Side-chain substitutions in a minibinder against a Rieske iron-sulfur protein

The target was the iron-sulfur subunit of ubiquinol-cytochrome c reductase from Gammaproteobacteria. Its site consisted mainly of the strands and loops at the start of the chain.

Target sequence: MTADITGLAEGQRLILEWRGQPIWIVKRSKAILDALPTLDGHLRDPKSENKDQQPEYVFKASPELRSLKPDISVLVGLCTHLGCSPEMKAEIRPEPFDPEWKGGYFCPCHKSRFDMAGRVFQGVPAPINLLVPPHHYENDNTIVIGVDPAKGA

Starting 91-residue minibinder: QRERVYDMTFQDGKDPSRRMPQTYRYRDGQLWSDDPEPVFRASEADLRAIFRLHLRALRSLAEDGDDDTYILVENPDGSRLATSRIRRRRQ

Co-folded model of the target and the binder:
């Protein structure tokens, strides 16, 4: 499936259902990108060592940002605990569950938490990072979901 | 002739009663609307941009030969800006 993200503003989340799966595309602000490295000590897998949770070409691009372009995050929007739909809380501000919240996702089912790269926090039921699906860009604003770059659309 | 008919219900996230049902026909690589283009207030430039984004997603769904999707755009605070349910009409 191809998503043209022209018109998506910073901090907005686009959710597309593709083949029964919720695909999230988020345009990340500079503030979010600057905050992500400060979280590594609080995460289960800050450098994406579980190779099952992203394509190799995404890992090679950035194990920490988990994206082909720094500002565009593409995730499968299912909590890795039991498959609930995490809520996006993209603002850097205190939250009831974290007074130093730096943006991310909060799963309401069992309170699992993830950062804005989908990296899972320590001390939550979810065991692994959110999934980055196979994808590539046809142009600056057009993302092909479910197809690796080597296959071309 | 392989015409596919899609129904898209675009909904303003802040007003559940404001639903904009649209019917589109896909044939020969072209998408045709059965309905007038929805009218947006001058203050609703963001909503209009997201409507166009949803319409481009419908075109891609049709080009891939898929039957349905749902689309949601959320603001940074988690509030909904707009949603669409897209379904291929049965024939």
């Amino acid at each position: 499936m191809t998503a043209d993200i022209t018109g998506l503003a910073e901090g907005q989340r686009l959710i597309l259902e593709w083949r029964g799966q919720p695909i999230w595309i988020v345009k990340r602000s500079k503030a979010i990108l600057d905050a992500l490295p400060t979280l590594d000590g609080h995460l289960r897998d800050p450098k994406s060592e579980n190779k099952d949770q992203q394509p190799e070409y995404v890992f090679k691009a950035s194990p920490e940002l988990r994206s082909l372009k720094p500002d565009i995050s593409v995730l499968v929007g299912l909590c890795t605990h039991l498959g609930c739909s995490p809520e996006m809380k993209a603002e850097i501000r205190p939250e009831p569950f974290d007074p130093e919240w730096k943006g991310g996702y909060f799963c309401p089912c069992h309170k699992s938490r993830f950062d804005m790269a989908g990296r899972v926090f320590q001390g939550v039921p979810a065991p692994i990072n959110l999934l980055v699906p196979p994808h590539h860009y046809e142009n600056d604003n057009t993302i092909v979901i479910g197809v690796d770059p080597a296959k071309g659309a | 002739q392989r015409e596919r008919v899609y129904d898209m219900t675009f909904q303003d996230g802040k007003d559940p009663s404001r639903r904009m049902p649209q019917t589109y026909r896909y044939r020969d690589g072209q998408l045709w609307s059965d309905d007038p283009e929805p009218v947006f207030r001058a203050s609703e430039a963001d909503l209009r941009a997201i409507f166009r984004l949803h319409l481009r997603a419908l075109r891609s769904l049709a080009e891939d030969g898929d039957d349905d999707t749902y689309i949601l755009v959320e603001n940074p605070d988690g509030s909904r800006l707009a949603t669409s349910r897209i379904r291929r009409r049965r024939q």

Binder strand 4 paired with the target's backbone from R13 to E17, while binder helix 1 lay against target T2, D4, I5 and L14. All structures and binding effects described here were computed, not measured. Each round altered the reference, meaning the best design up to that point.

Round 1 combined D64->I, Y70->W and E74->D, and predicted binding held about level. The shorter D74 kept the salt bridge and backbone hydrogen bond with target R13 but no longer packed against it, and W70 lost the backbone bond to target E17. New helix packing on target L8 and T6 may have compensated. The starting design remained the reference.

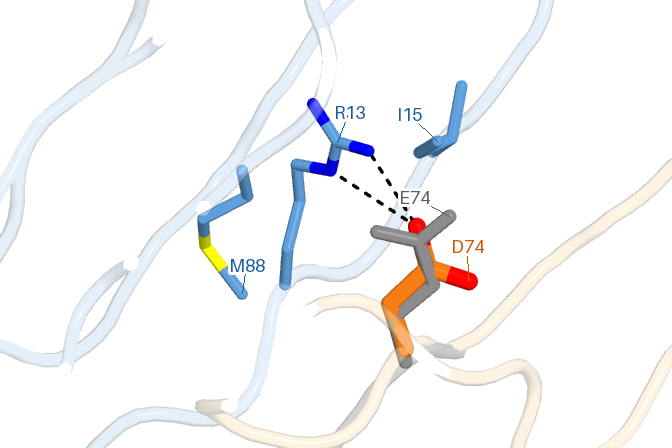
E74->D beside target R13, I15 and M88, with the old side chain gray, the new one orange and target residues blue. Throughout, dashed lines are the polar contacts of just the one model drawn; the discussion ignores those that don't recur across predictions.

For L53->K, D66->N and I71->Q in round 2, the computed verdict was strongly unfavorable. Binder L53 had rested on target I5 and L14, and I71 on target L16, but the variant could not be placed reliably. Putting polar groups against this hydrophobic patch was a plausible cause.

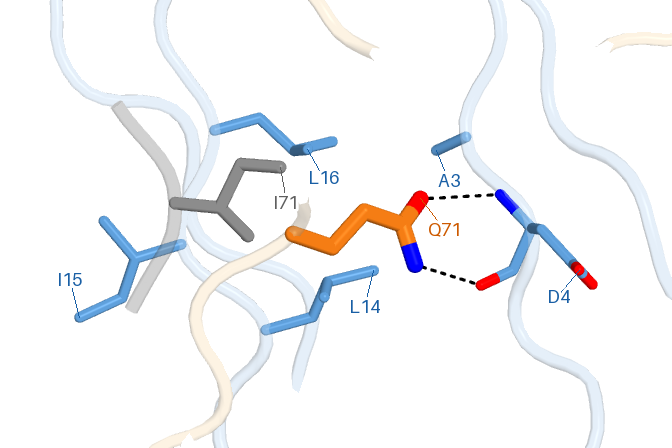
I71->Q near target L14, I15 and L16.

Round 3 tested I71->W alone and gave a greatly impaired binder in the prediction. No dependable bound arrangement emerged. Tryptophan is hydrophobic but much larger than isoleucine, which suggested limited room beside target L16.

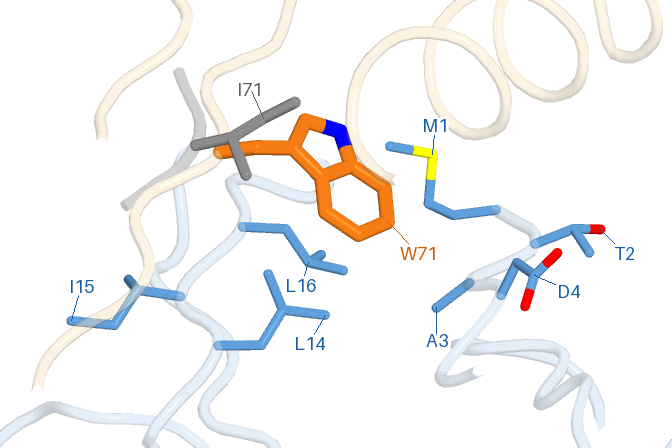
I71->W near target A3, L14 and L16.

After R56->Q, T69->R and D77->V in round 4, modelled binding moved sharply downward. Binder R56 had formed a salt bridge with target D4, and T69 a hydrogen bond to the backbone of target E17. Neutral glutamine cannot form that bridge, but with three substitutions and an uncertain complex, the cause stayed open.

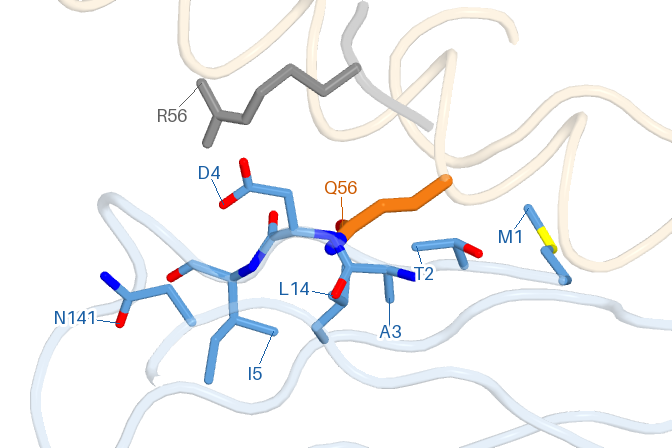
R56->Q, overlaid on the earlier design's pose, near target T2, D4 and I5.

With I50->V, L53->F and R56->W in round 5, the target was expected to be held far more weakly. V50 made no steady contact, and F53 reached target D4, G7 and L8 while losing L14. W56 packed on target T2 and D4 without arginine's salt bridge or its bond to the target T6 backbone. Aromatic bulk was apparently a poor replacement for those interactions.

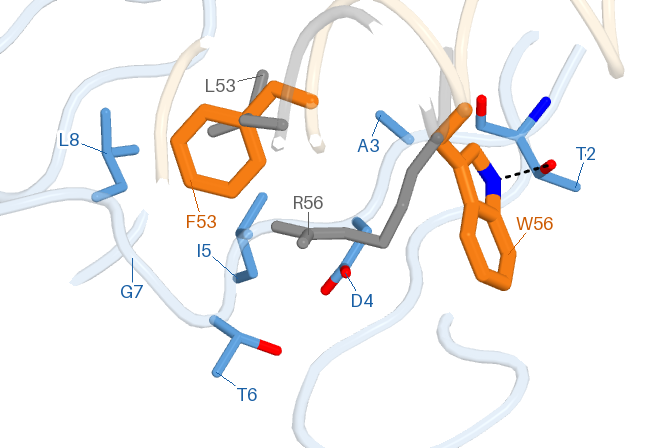
L53->F and R56->W along target T2 through L8.

Predicted binding worsened greatly with R56->L, D66->E and P76->H in round 6. The variant had no trustworthy placement. Leucine removed the charge facing target D4, and histidine replaced a proline that had packed on target G11 and shared a backbone bond with target A90. Either might have contributed.

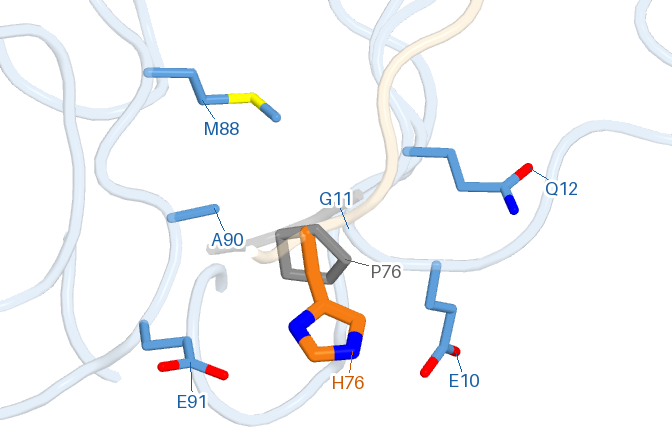
P76->H near target G11, A90 and E91.

For L72->I, V73->L and N75->G in round 7, the modelled verdict was heavily unfavorable. Binder L72 had packed on target I15, and V73 on target Q12 and L14. Reshaping both beside a flexible glycine may have disturbed the strand pairing, although the complex was too uncertain to show this.

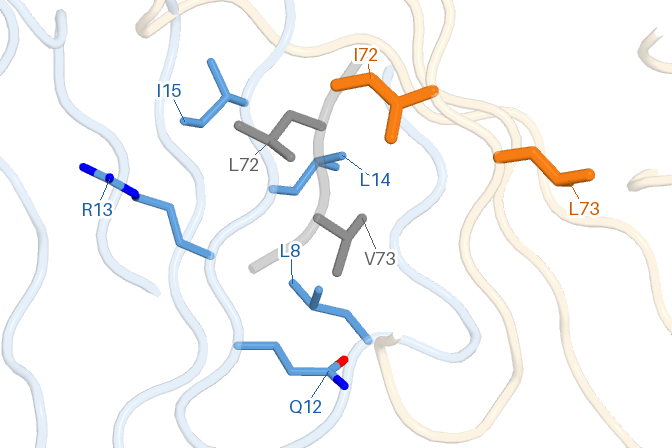
V73->L and L72->I, overlaid on the earlier design's pose, near target Q12, L14 and I15.

Round 8 joined S60->R to L72->I and V73->L, yielding a binder predicted to be impaired. The strand kept its contacts and R60 gained a salt bridge with target E138, but serine's bond to the target T2 backbone disappeared, as did binder L53's packing on target I5 and L14. A larger residue at 60 or 73 may have displaced the helix.

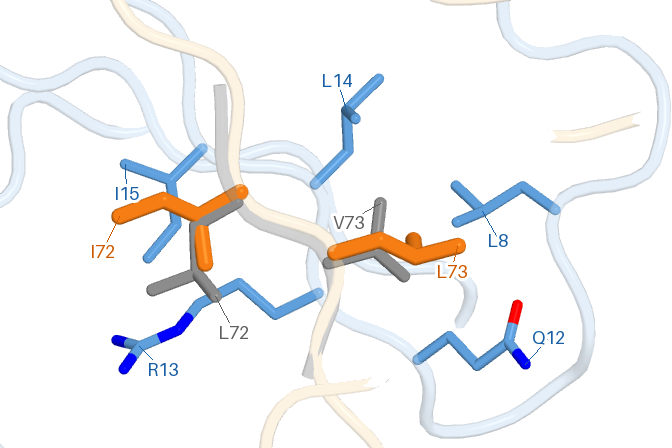
V73->L and L72->I beside target L8, Q12, L14 and I15.

After D46->E, Y70->R and L72->I in round 9, computed binding moved sharply upward. The longer E46 formed a hydrogen bond with target Q12, where aspartate had made no steady contact. R70 kept the backbone bond to target E17 and added packing against it, perhaps helped by their opposite charges. I72 preserved leucine's contacts with target I15. No substitution could be credited alone, and all three entered the new reference.

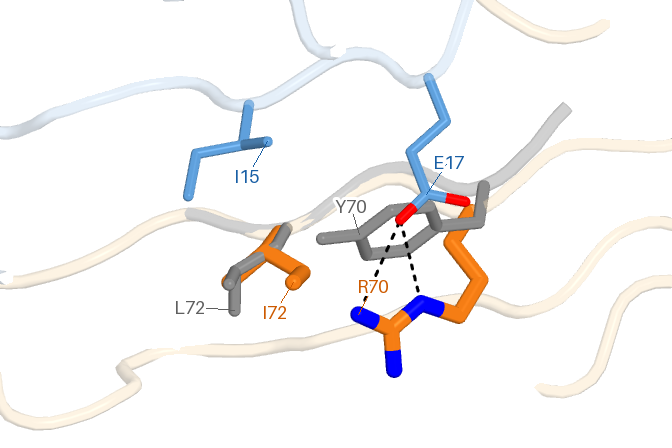
L72->I and Y70->R opposite target I15 and E17.

With D77->Y in round 10, the expected hold on the target was far weaker. Binder D77 had only grazed target M88 and E91, yet the variant found no convincing binding position. Those light contacts did not explain so large an effect.

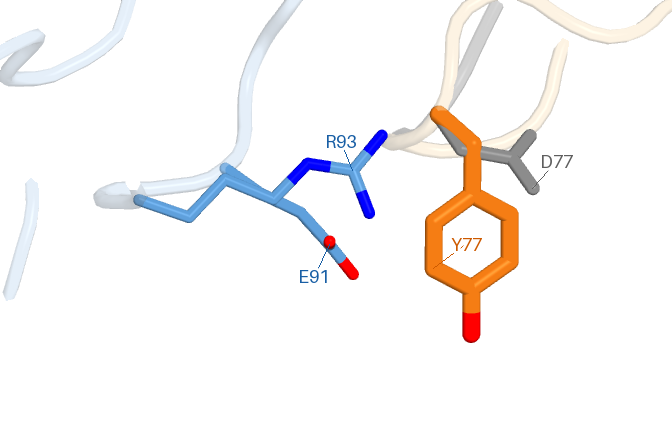
D77->Y near target E91 and R93.

Predicted binding was roughly unchanged with W32->Y, D64->E and N75->G in round 11. Y32 made no steady contact, and E64 packed on target M1 instead of bonding to its backbone. Binder G78 gained a backbone bond with target M88, and L81 packed on target Q12. These gains seemed to offset the loss of hydrogen bonds to target Q12 and E17 and of the salt bridge to target D4. The reference was retained.

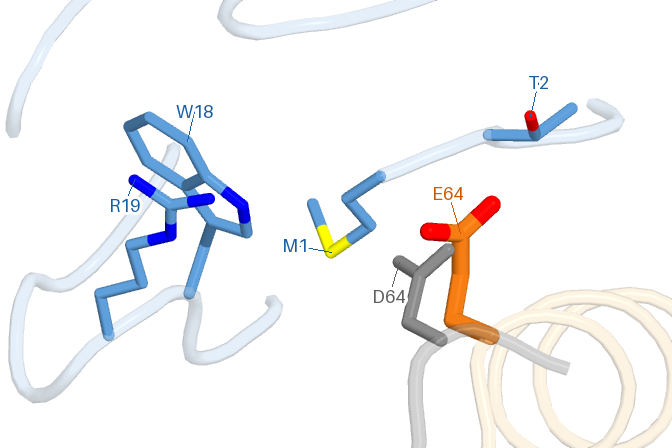
D64->E near target M1, W18 and R19.

For A45->D, R70->F and I72->T in round 12, the computed verdict was unfavorable. D45 had no lasting contact, and T72 kept the interactions with target I15. F70, however, lost both the backbone bond and the packing with target E17. Together with the bond lost by W70 in round 1, this suggested that arginine suited the position better.

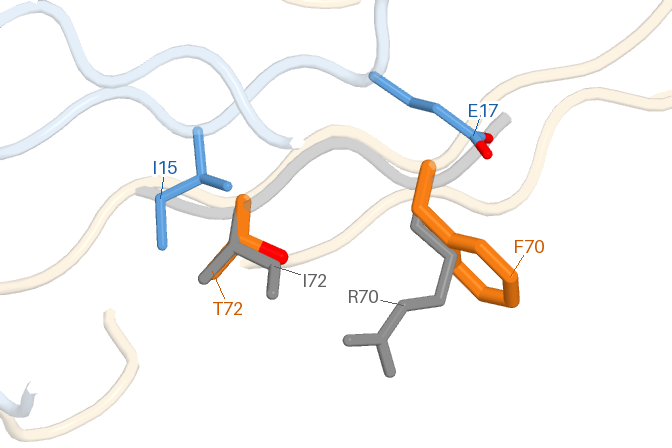
I72->T and R70->F opposite target I15 and E17.

Round 13 combined L53->K, D77->P and G78->L, giving a severely impaired binder in the model. No reliable complex formed. In the reference, L53 sat against target I5, L8 and L14, a poor setting for a charge, though the two loop substitutions could also have been responsible.

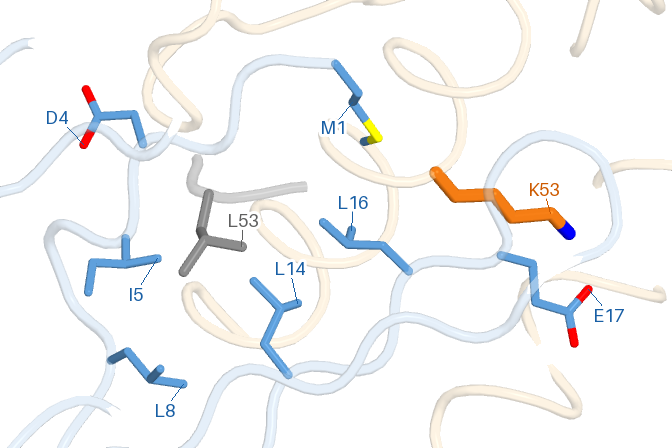
L53->K, overlaid on the earlier design's pose, near target I5, L8 and L14.

After D66->E alone in round 14, predicted binding moved upward. In the reference, D66 had a hydrogen bond to target W18 and a salt bridge with target R19. Longer by one methylene, E66 instead packed on that tryptophan and bonded to the arginine's backbone. Binder L61 and D64 also gained contacts with target W18, and D64 packed on target M1, so the benefit probably came from a closer fit around the end of the helix. This variant became the reference.

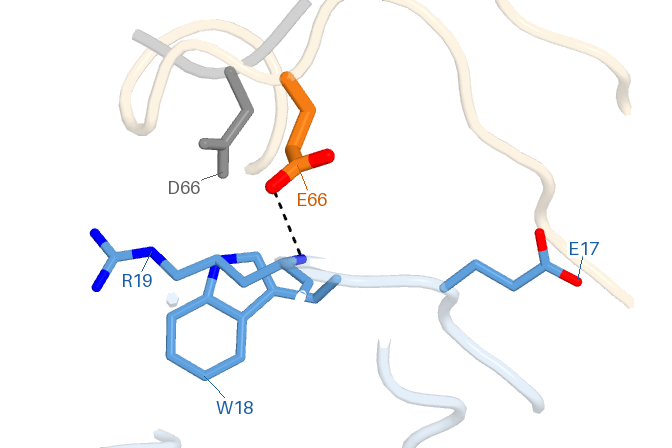
D66->E beside target E17, W18 and R19.

With T69->Y in round 15, the target was predicted to be held much more weakly. Threonine's hydrogen bond to the target E17 backbone was lost, and tyrosine only brushed target E17 and W18. Although binder E66 gained a bond to target W18, D64 lost its contacts with target M1 and W18, suggesting that the ring unsettled its neighbors.

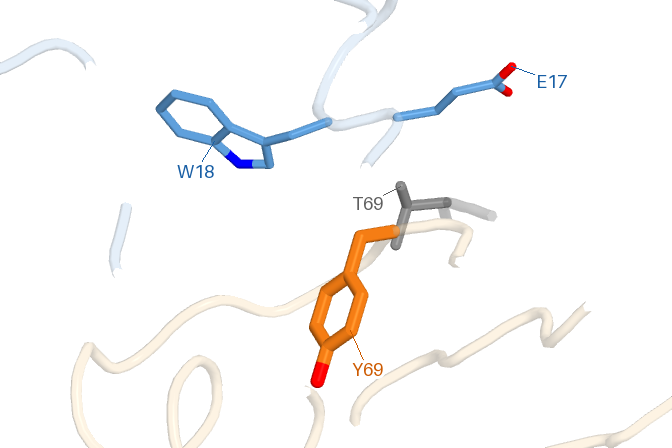
T69->Y beside target E17 and W18.

Modelled binding worsened greatly with P76->T in round 16. T76 kept proline's contacts with target G11 and A90 and added packing and a hydrogen bond with target E91, so the contacts did not account for the decline. Proline's restricted backbone may have helped to shape the loop.

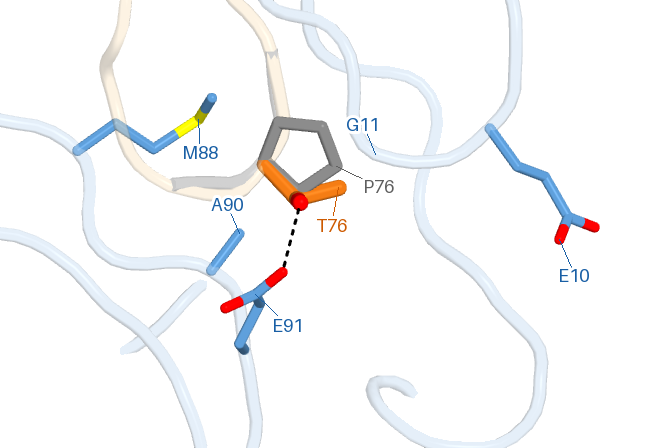
P76->T near target G11, A90 and E91.

The best design overall was the round 14 variant, carrying D46->E, D66->E, Y70->R and L72->I. It was predicted to bind far better than the starting design, and its interface was modelled with confidence.

Final sequence: QRERVYDMTFQDGKDPSRRMPQTYRYRDGQLWSDDPEPVFRASEAELRAIFRLHLRALRSLAEDGEDDTRIIVENPDGSRLATSRIRRRRQ

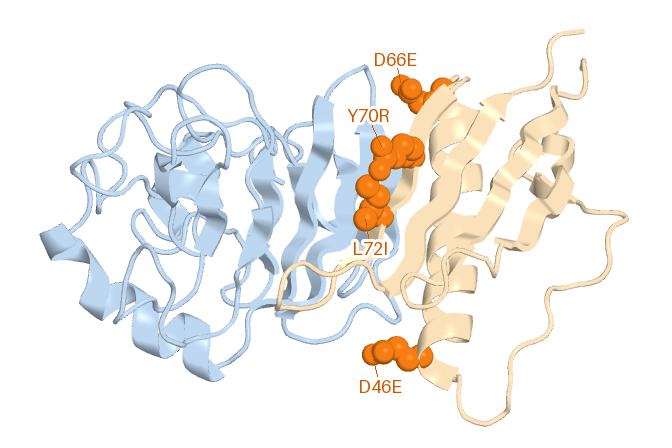
The final complex, with the target pale blue, the binder pale orange and side chains that differ from the start as orange spheres.

The predictions favored a binder strand paired with target R13 through E17, supported by moderately sized aliphatic residues: binder L53, I71 and V73 over target I5, L8, L14 and L16, and binder I72 on target I15. Around this core they favored polar partners with enough reach, namely binder R56 for target D4, E74 for target R13, R70 for target E17 and E46 for target Q12, although none of these was tested alone. Near target M1, W18 and R19, glutamate was preferred to aspartate at binder position 66, alongside L61 and D64.

The predictions also favored keeping the binder's small hydrogen-bonding T69 and rigid P76. They argued against large aromatic residues at 69, 71 and 77 and, from combined substitutions only, against a charge at 53, a larger residue at 73 or the loss of arginine at 56.